Interviewer: A helix-borne tryptophan, surrounded by nonpolar and charged side chains, marks this site on the Water stress and hypersensitive response domain-containing protein.

The target sequence is: MLCHAPIRRISRAVVLLGLLSSLAGCSTWFSGDFQDPRVQLTDVEIIKARLLEQQFMLRFRIDNPNERSLPVRGLIYTVHLNDVELASGESSGWTTVPAHGSDYYEVPIHTNLWRHMKYIVRLLEKPDRPIAYRLEGELKTGMLLGRRVHIATNGEIIPGNFIPE

The starting antibody Fv is: VH: EVKLLESGGGLVKPGGSLKLSCTASGIILYYSFMSWVRQIPEKRLEWVASIFGGITNDYPDSVAGRFTISRDNVRNILYLQMSSLRSEDTALYYCARLLELPYWGQGTLVTVSS VL: DIVMTQAAFSNPVTLGTSASISCRSTKSVSPSDDNTFFYWYLQKPGQSPQLLIYQISNRASGVPNRFSSSGSGTDFTLRISRVEAEDVGVYYCAQLYNGRETFGGGTKLEIK

The two are predicted to dock like this:
């Protein structure tokens, strides 16, 4: 804490001293009693549903069990139905989760359903058969030598259960 | 066994409206890539609309703004609402499932004549 | 905009011999494409189009093995060995891409 002086004073001849202070302070932070944050998918919002373009907003809750605030710098993700990758991408949005607190992190996902239509048609030939979904990702946390936290959520959907009126 | 039965065709004056129906069995329309295709006898086939799940496609310029595809998921019925009809819309209208294994109905005749 | 081109008539054939029907597309299609669908249909007089071939070379259920299809890129050929009288009709190629379907103008099978 006391070794993390504001970086903006670093632009002068004090740069060398600042680097040394950062190494000492930062190494203690990254090697201490760090606990991985808890990440839960809490909401999926459909933004656009055109044949050639679908947009979804995924909303994650991030719980920080640590004594220090936790920077979150991005999320690398993949989405699968069964063994077929439907989407992958990276969010580089920045947020900071308070010590012993929670915050939300939103990730836009873009898909093109037409690219996968042969596969989707085969799945829908048996609409009472479960389809496994898997969302996997790595949450980029921390500062310079930050930790990547693996996240995963999975389940099954039965297409026949989702016919709107 | 898939069955598609079109109905609602008939004689209508230019500028009029008509709603075609396609009753389906053996498939669930919500999970199917469905289309309407029309044909003047012994002339080429022309795609006019398609729908898949909660997603609709654009229409070809020949019918855009005048035709609307829709679906009743409970009754498993596909519709084509036609308005501002013109003599060149006179055709046999087919209901079809596309993609891997296309299947076509028998068609319903629409005649636009004064 | 995709254009599919067919000759209006086949070369005339004698019953029991082979026929070939060609289709050219302005958009390239490959068997490995996952987002383009290519079909051959037969329309007999007074009937709706019947699926013969899907995905360039696969026969639909119930279609005799004397029908075959090949092609890649922009050129596709439907071949009928041992033409029978019931093969008479108009043959259409079709392509479904980006949710839009395009048809060839049809080729009438002509028997001597």
């Amino acid at each position: 804490m006391l070794c993390h002086a504001p970086i903006r004073r670093i632009s002068r001849a004090v740069v060398l001293l600042g680097l040394l202070s950062s190494l000492a302070g930062c190494s203690t932070w990254f090697s201490g009693d760090f606990q991985d944050p808890r990440v839960q998918l809490t909401d999926v919002e459909i933004i656009k549903a055109r044949l050639l373009e679908q947009q979804f907003m995924l909303r994650f809750r991030i719980d920080n069990p640590n004594e220090r605030s936790l920077p979150v710098r991005g999320l690398i993700y993949t989405v699968h139905l069964n063994d077929v990758e439907l989407a992958s991408g990276e969010s580089s949005g920045w947020t900071t989760v308070p010590a012993h607190g929670s915050d939300y992190y939103e990730v836009p996902i873009h898909t093109n359903l037409w690219r996968h239509m042969k596969y989707i048609v085969r799945l829908l030939e048996k609409p009472d058969r479960p389809i496994a979904y898997r969302l996997e990702g790595e949450l980029k946390t921390g500062m310079l030598l930050g930790r990547r936290v693996h996240i995963a959520t999975n389940g099954e959907i039965i297409p026949g259960n989702f016919i709107p009126e | 066994e898939v069955k598609l039965l079109e109905s609602g065709g008939g004689l209508v004056k230019p500028g009029g409206s008509l709603k075609l129906s396609c009753t389906a069995s053996g498939i669930i329309l919500y999970y199917s890539f469905m289309s309407w295709v029309r044909q003047i006898p012994e002339k080429r086939l022309e795609w006019v609309a398609s729908i898949f799940g909660g997603i609709t496609n654009d229409y070809p310029d020949s019918v855009a703004g005048r035709f609307t595809i829709s679906r009743d998921n409970v009754r498993n019925i596909l519709y084509l609402q036609m308005s501002s009809l013109r003599s060149e819309d006179t055709a046999l209208y087919y209901c079809a499932r596309l993609l891997e294994l296309p299947y076509w109905g028998q068609g319903t005749l629409v005649t636009v004549s004064s | 905009d995709i254009v599919m081109t067919q000759a209006a008539f086949s070369n005339p054939v004698t019953l029991g011999t082979s026929a070939s029907i060609s289709c050219r597309s302005t958009k390239s299609v490959s068997p490995s494409d996952d987002n383009t669908f290519f079909y051959w249909y037969l329309q007999k007089p007074g009937q709706s189009p019947q699926l013969l071939i899907y995905q360039i070379s696969n026969r639909a259920s119930g279609v005799p093995n004397r029908f075959s299809s090949s092609g890649s890129g922009t050129d596709f050929t439907l071949r009928i060995s041992r033409v029978e009288a019931e093969d008479v009709g108009v043959y259409y190629c079709a392509q479904l891409y980006n949710g839009r379907e395009t048809f060839g103008g049809g080729t009438k099978l002509e028997i001597k």

How should we read the results?

Designer: However plausible they sound, all structures and binding effects here are computed, not measured. H: and L: mark the antibody's heavy and light chains, target residues have no prefix, and numbering is sequential along each chain. Each step mutates the incumbent, the best design so far.

Interviewer: L:Pro31 grazes Lys118. What does L:Pro31→Asp do?

Designer: It ranks lower. The aspartate only brushes Asn112, the pose shifts, and H:Phe52 loses Met117 and Leu124. Proline's rigidity may help position the loop.

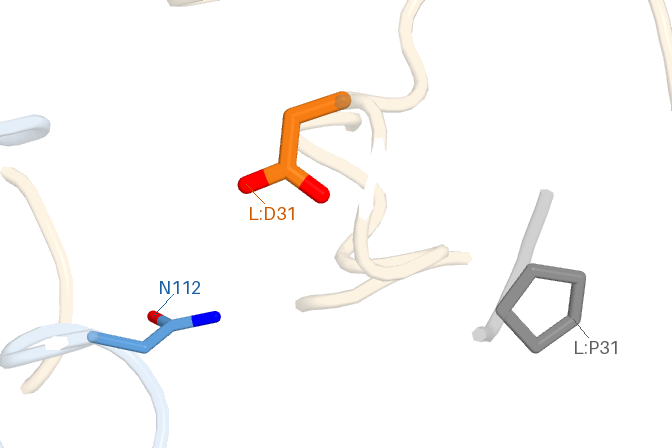
L:Pro31→Asp near Asn112, with the old side chain gray, the new one orange and target residues blue. These views use one predicted model apiece and draw its polar contacts as dashes; the text goes by what most predictions agree on, which may be fewer bonds.

Interviewer: H:Tyr31 rests against Leu124, Pro127, Pro159 and Ile163, and hydrogen-bonds to the backbone of Pro159 and Gly160. What about H:Tyr31→His?

Designer: That ranks far worse, with no reliable pose. Histidine is probably too polar for this greasy patch.

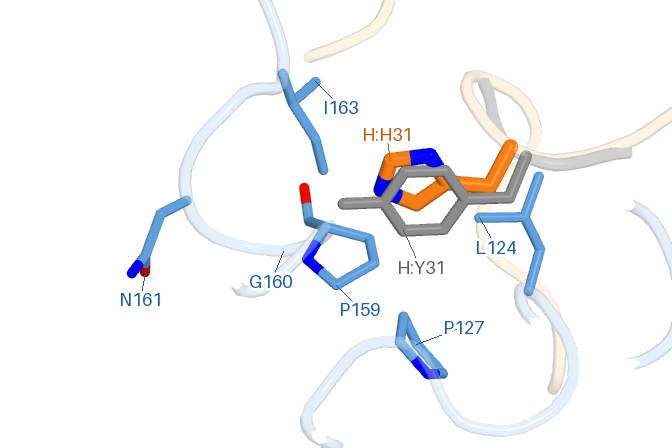
H:Tyr31→His overlaid on the earlier pose, near Leu124, Pro159 and Ile163.

Interviewer: The backbone of L:Asp33 hydrogen-bonds to Lys118. How does L:Asp33→Tyr fare?

Designer: It ranks worse. Tyrosine finds no lasting partner, and the shifted pose separates H:Phe33 from Trp114. A small acidic residue may suit the lysine's surroundings better.

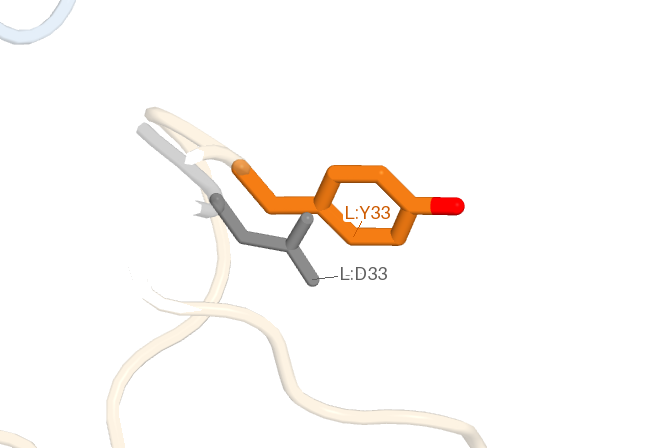
L:Asp33→Tyr, with no target residue near enough to show.

Interviewer: L:Leu96 lies against Trp114. And L:Leu96→Asn?

Designer: This ranks higher and becomes the incumbent. Asparagine still meets Trp114, while H:Ile28 gains Pro127 and H:Leu99 loses Val121. Those contacts don't clearly explain the gain.

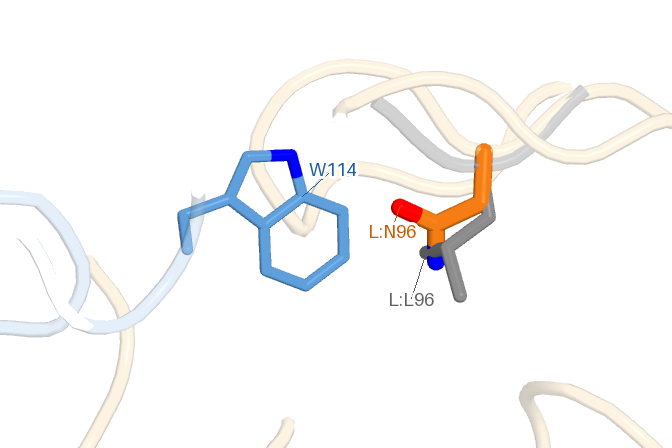
L:Leu96→Asn beside Trp114.

Interviewer: L:Asn98 now touches Leu52 and hydrogen-bonds to Trp114. What follows from L:Asn98→Arg?

Designer: The design ranks far lower. Arginine merely skims Leu51, the pose moves, and H:Phe52 loses Leu124. A long, positive side chain seems to fit poorly here.

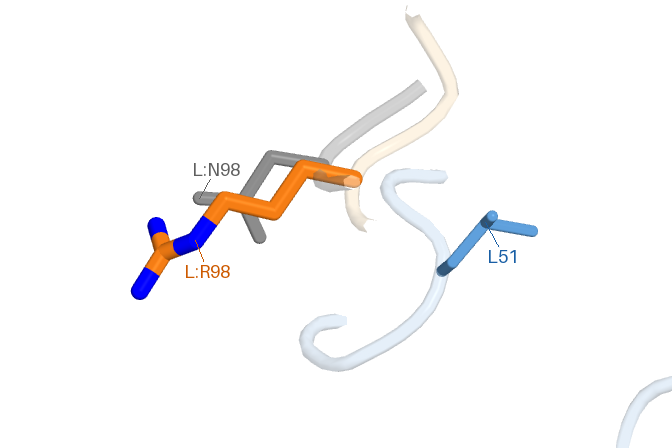
L:Asn98→Arg near Leu51.

Interviewer: H:Ile55 covers Ala49, Arg50 and Leu51 on a target loop. What happens with H:Ile55→Ser?

Designer: It ranks much worse, and no dependable pose emerges. Small, polar serine presumably lacks the hydrocarbon surface to cover that loop.

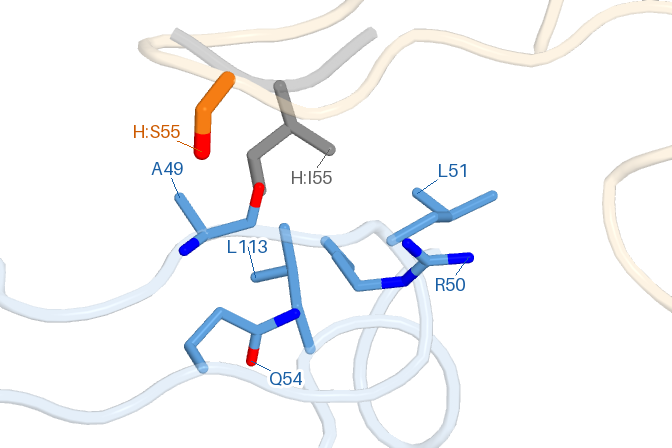
H:Ile55→Ser overlaid on the earlier pose, near Ala49, Arg50 and Leu51.

Interviewer: Its neighbor H:Gly54 has no steady contact. How about H:Gly54→Phe?

Designer: That ranks better and is carried forward. The ring reaches Ala49 and the strand residues Ile46, Gln54 and Phe56, probably burying a largely nonpolar surface that glycine leaves bare.

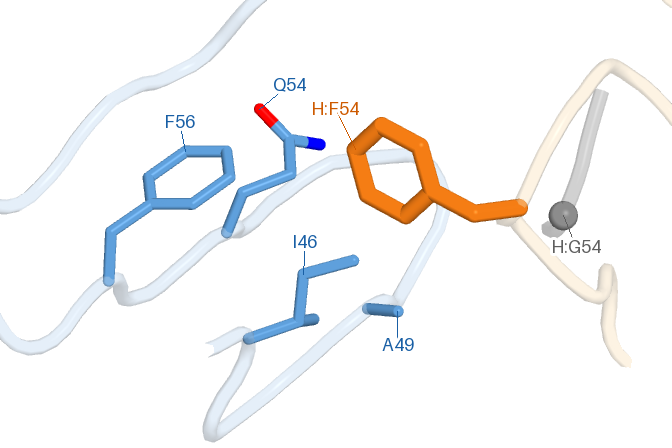
H:Gly54→Phe among Ile46, Ala49, Gln54 and Phe56.

Interviewer: The next step combines H:Tyr30→Val, H:Tyr31→Ala and H:Leu99→Ile. Beforehand, H:Tyr30 touches Pro164; H:Tyr31 meets Leu124, Pro159 and the Phe162 backbone; and H:Leu99 spans Trp114, Met117 and Val121. The result?

Designer: Together they rank lower. Valine has no stable contact, alanine keeps only Leu124, and isoleucine only Trp114. Thinner packing is the likely cause, though no single mutation can be blamed.

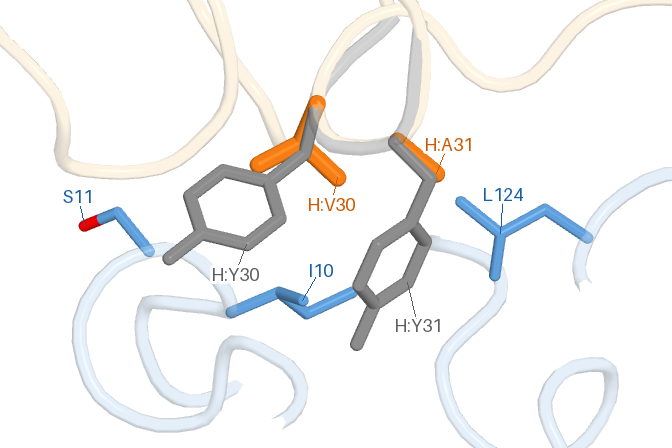
H:Tyr31→Ala and H:Tyr30→Val, with Ile10, Ser11 and Leu124.

Interviewer: Take those same tyrosines, plus H:Phe54 on its patch around Ile46. What do H:Tyr30→Ile, H:Tyr31→Ile and H:Phe54→Val give?

Designer: A design that ranks far worse. H:Ile30 meets Phe162 and Pro164, and H:Ile31 meets Val15, Leu124 and Pro159, but H:Val54 touches only Ala13. Vacating the ring's patch may contribute, although this step doesn't isolate it.

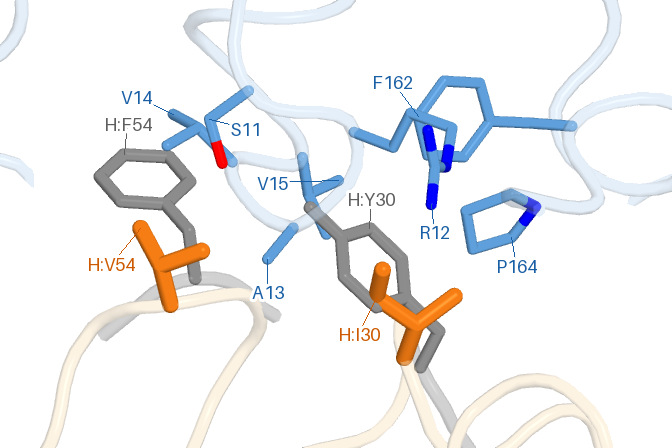
H:Phe54→Val and H:Tyr30→Ile, with Ala13, Phe162 and Pro164.

Interviewer: L:Asp34 lightly touches Arg115 and Lys118. Where does L:Asp34→His land?

Designer: It ranks about level, so the incumbent stays. Histidine just grazes Trp114 and Arg115, suggesting a peripheral position.

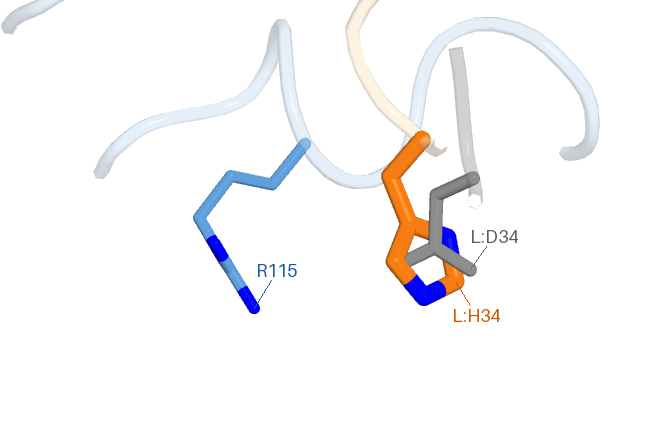
L:Asp34→His near Arg115.

Interviewer: H:Phe52 sits against Met117, Ile120 and Leu124. What about H:Phe52→Lys?

Designer: It ranks far lower, without a trustworthy pose. Those residues form a hydrophobic helix face, where burying a charge is likely costly.

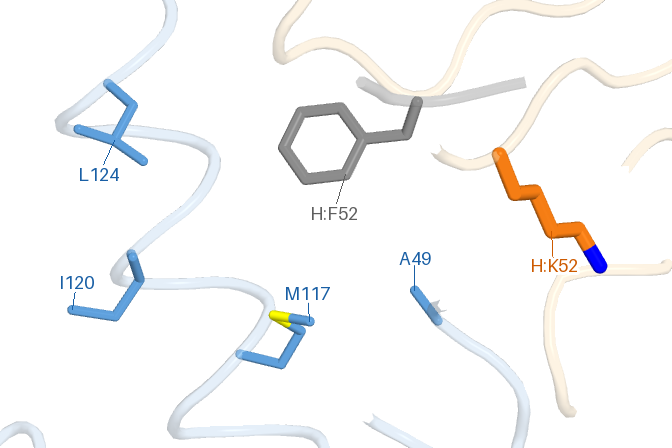
H:Phe52→Lys with Met117, Ile120 and Leu124.

Interviewer: In this incumbent, L:Asn98 only brushes Leu51, Leu52 and Trp114. And L:Asn98→Asp?

Designer: The ranking hardly moves, and asparagine stays. Aspartate makes the same faint contacts, perhaps because its shape is so similar.

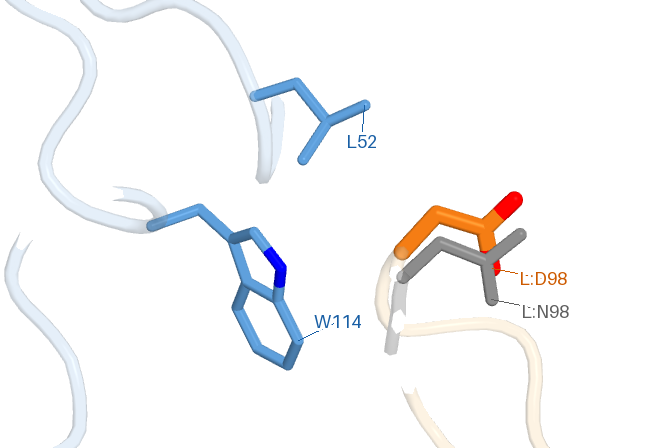
L:Asn98→Asp beside Leu52 and Trp114.

Interviewer: Now come H:Tyr31→Leu, H:Ile55→Leu and H:Leu101→Phe. The tyrosine still meets Leu124, Pro159 and the Phe162 backbone; H:Ile55 touches Ala49, Arg50, Leu51 and Gln54; and H:Leu101 scarcely reaches Glu125. How do they fare?

Designer: The trio ranks higher, and all three join the incumbent. H:Leu31 keeps Leu124 and Pro159 without the backbone hydrogen bond, and H:Leu55 keeps all but Arg50. H:Phe101 lies across Val121, Arg122 and Glu125. Elsewhere, H:Arg97 gains a salt bridge to Glu125. Broader coverage of the helix may help, but the credit can't be divided.

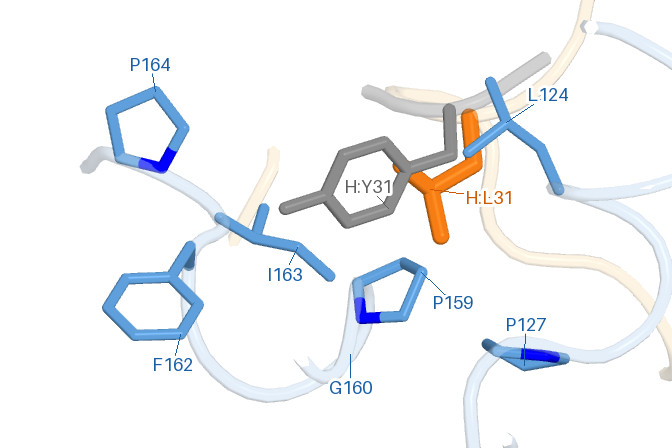
H:Tyr31→Leu among Leu124, Pro127, Pro159 and Phe162.

Interviewer: H:Leu31 has those contacts, H:Phe54's patch now includes Leu113, and L:Asn35 touches Arg115. What of H:Leu31→Val, H:Phe54→Glu and L:Asn35→Asp?

Designer: That combination ranks much lower. In a shifted pose, valine meets Leu124 and Ile163, aspartate forms a salt bridge with Lys118, and glutamate ends up against Ala13 and Val14. A charge plausibly suits the ring's nonpolar patch badly, though the other mutations may matter too.

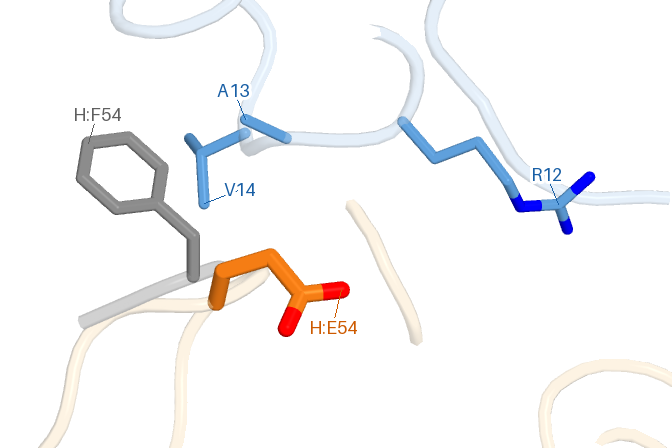
H:Phe54→Glu with Arg12, Ala13 and Val14.

Interviewer: H:Ile28 rests on Pro127 and Ile163, H:Arg97 pairs with Glu125, and H:Phe101 covers the helix beside it. What happens with H:Ile28→Asp, H:Arg97→Asn and H:Phe101→Met?

Designer: They rank far worse. The antibody adopts a different pose, with asparagine and methionine lacking steady contacts and aspartate close to Glu125. Charge repulsion, lost packing and the missing salt bridge could all contribute.

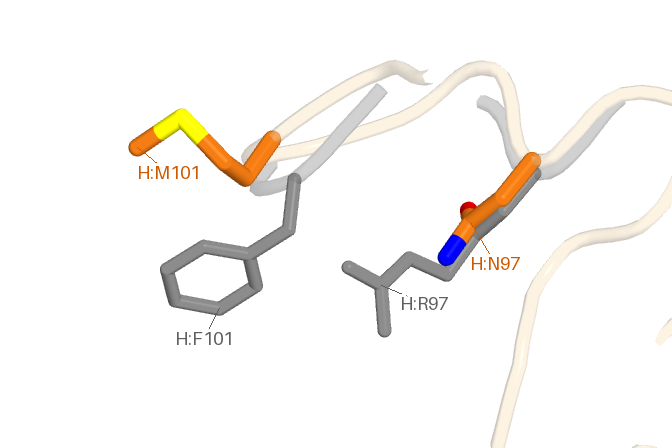
H:Phe101→Met and H:Arg97→Asn, with no target residue near enough to show.

Interviewer: L:Asn98 again touches Leu52 and hydrogen-bonds to Trp114. How does L:Asn98→Glu compare?

Designer: It ranks about the same and isn't kept. Glutamate lies against both residues without the hydrogen bond, so that bond appears dispensable.

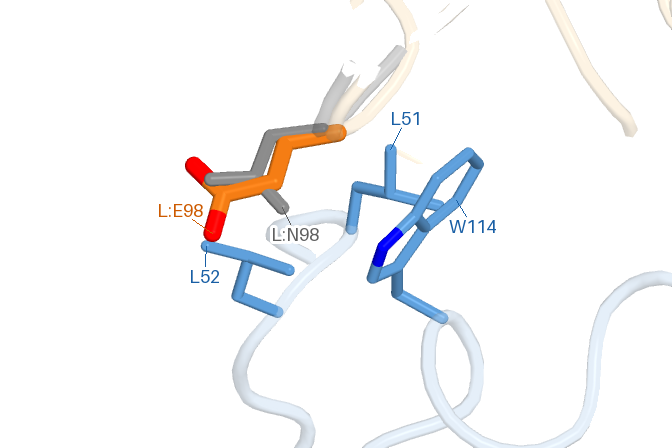
L:Asn98→Glu near Leu51, Leu52 and Trp114.

Interviewer: L:Gln55 leans on Lys118. What does L:Gln55→Asp bring?

Designer: Essentially no change in rank, so glutamine remains. Aspartate forms a salt bridge with Lys118, and L:Asp34 gains contacts nearby. The cost of stripping water from the charges may offset the benefit.

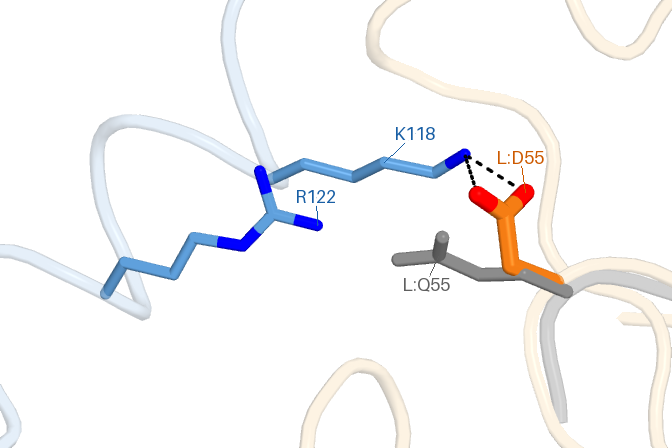
L:Gln55→Asp with Lys118 and Arg122.

Interviewer: Which design comes out best overall?

Designer: The one carrying L:Leu96→Asn, H:Gly54→Phe, H:Tyr31→Leu, H:Ile55→Leu and H:Leu101→Phe. It ranks far higher than the start, with a confidently predicted interface.

Its sequence is: VH: EVKLLESGGGLVKPGGSLKLSCTASGIILYLSFMSWVRQIPEKRLEWVASIFGFLTNDYPDSVAGRFTISRDNVRNILYLQMSSLRSEDTALYYCARLLEFPYWGQGTLVTVSS VL: DIVMTQAAFSNPVTLGTSASISCRSTKSVSPSDDNTFFYWYLQKPGQSPQLLIYQISNRASGVPNRFSSSGSGTDFTLRISRVEAEDVGVYYCAQNYNGRETFGGGTKLEIK

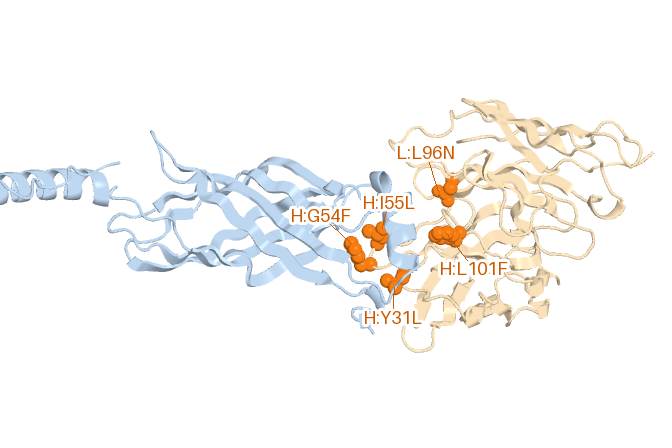
The final complex, with the target pale blue, the antibody pale orange and mutated side chains as orange spheres.

Interviewer: So what does this target want from a binder?

Designer: The predictions favor broad hydrophobic coverage, mostly from the heavy chain. That means aromatic rings at H:52, against Met117 and Leu124, and at H:54, against Ile46 and Phe56. They favor leucine or isoleucine at H:55 for the Ala49 loop, and a sizable, mostly nonpolar residue at H:31 for Leu124 and Pro159.

In the best design, H:Leu99 and L:Phe37 cover Trp114, with asparagine preferred to leucine nearby at L:96. H:Ile28 and H:Tyr30 meet Ile163, and H:Phe101 extends along the helix. Salt bridges join H:Arg97 to Glu125 and H:Glu100 to Arg122, though their separate worth is untested.

The predictions tolerate acidic residues at L:55 and L:98 without rewarding them. They disfavor arginine at L:98, aspartate at L:31, tyrosine at L:33 and, most broadly, small, polar or charged replacements in the heavy chain's hydrophobic contacts.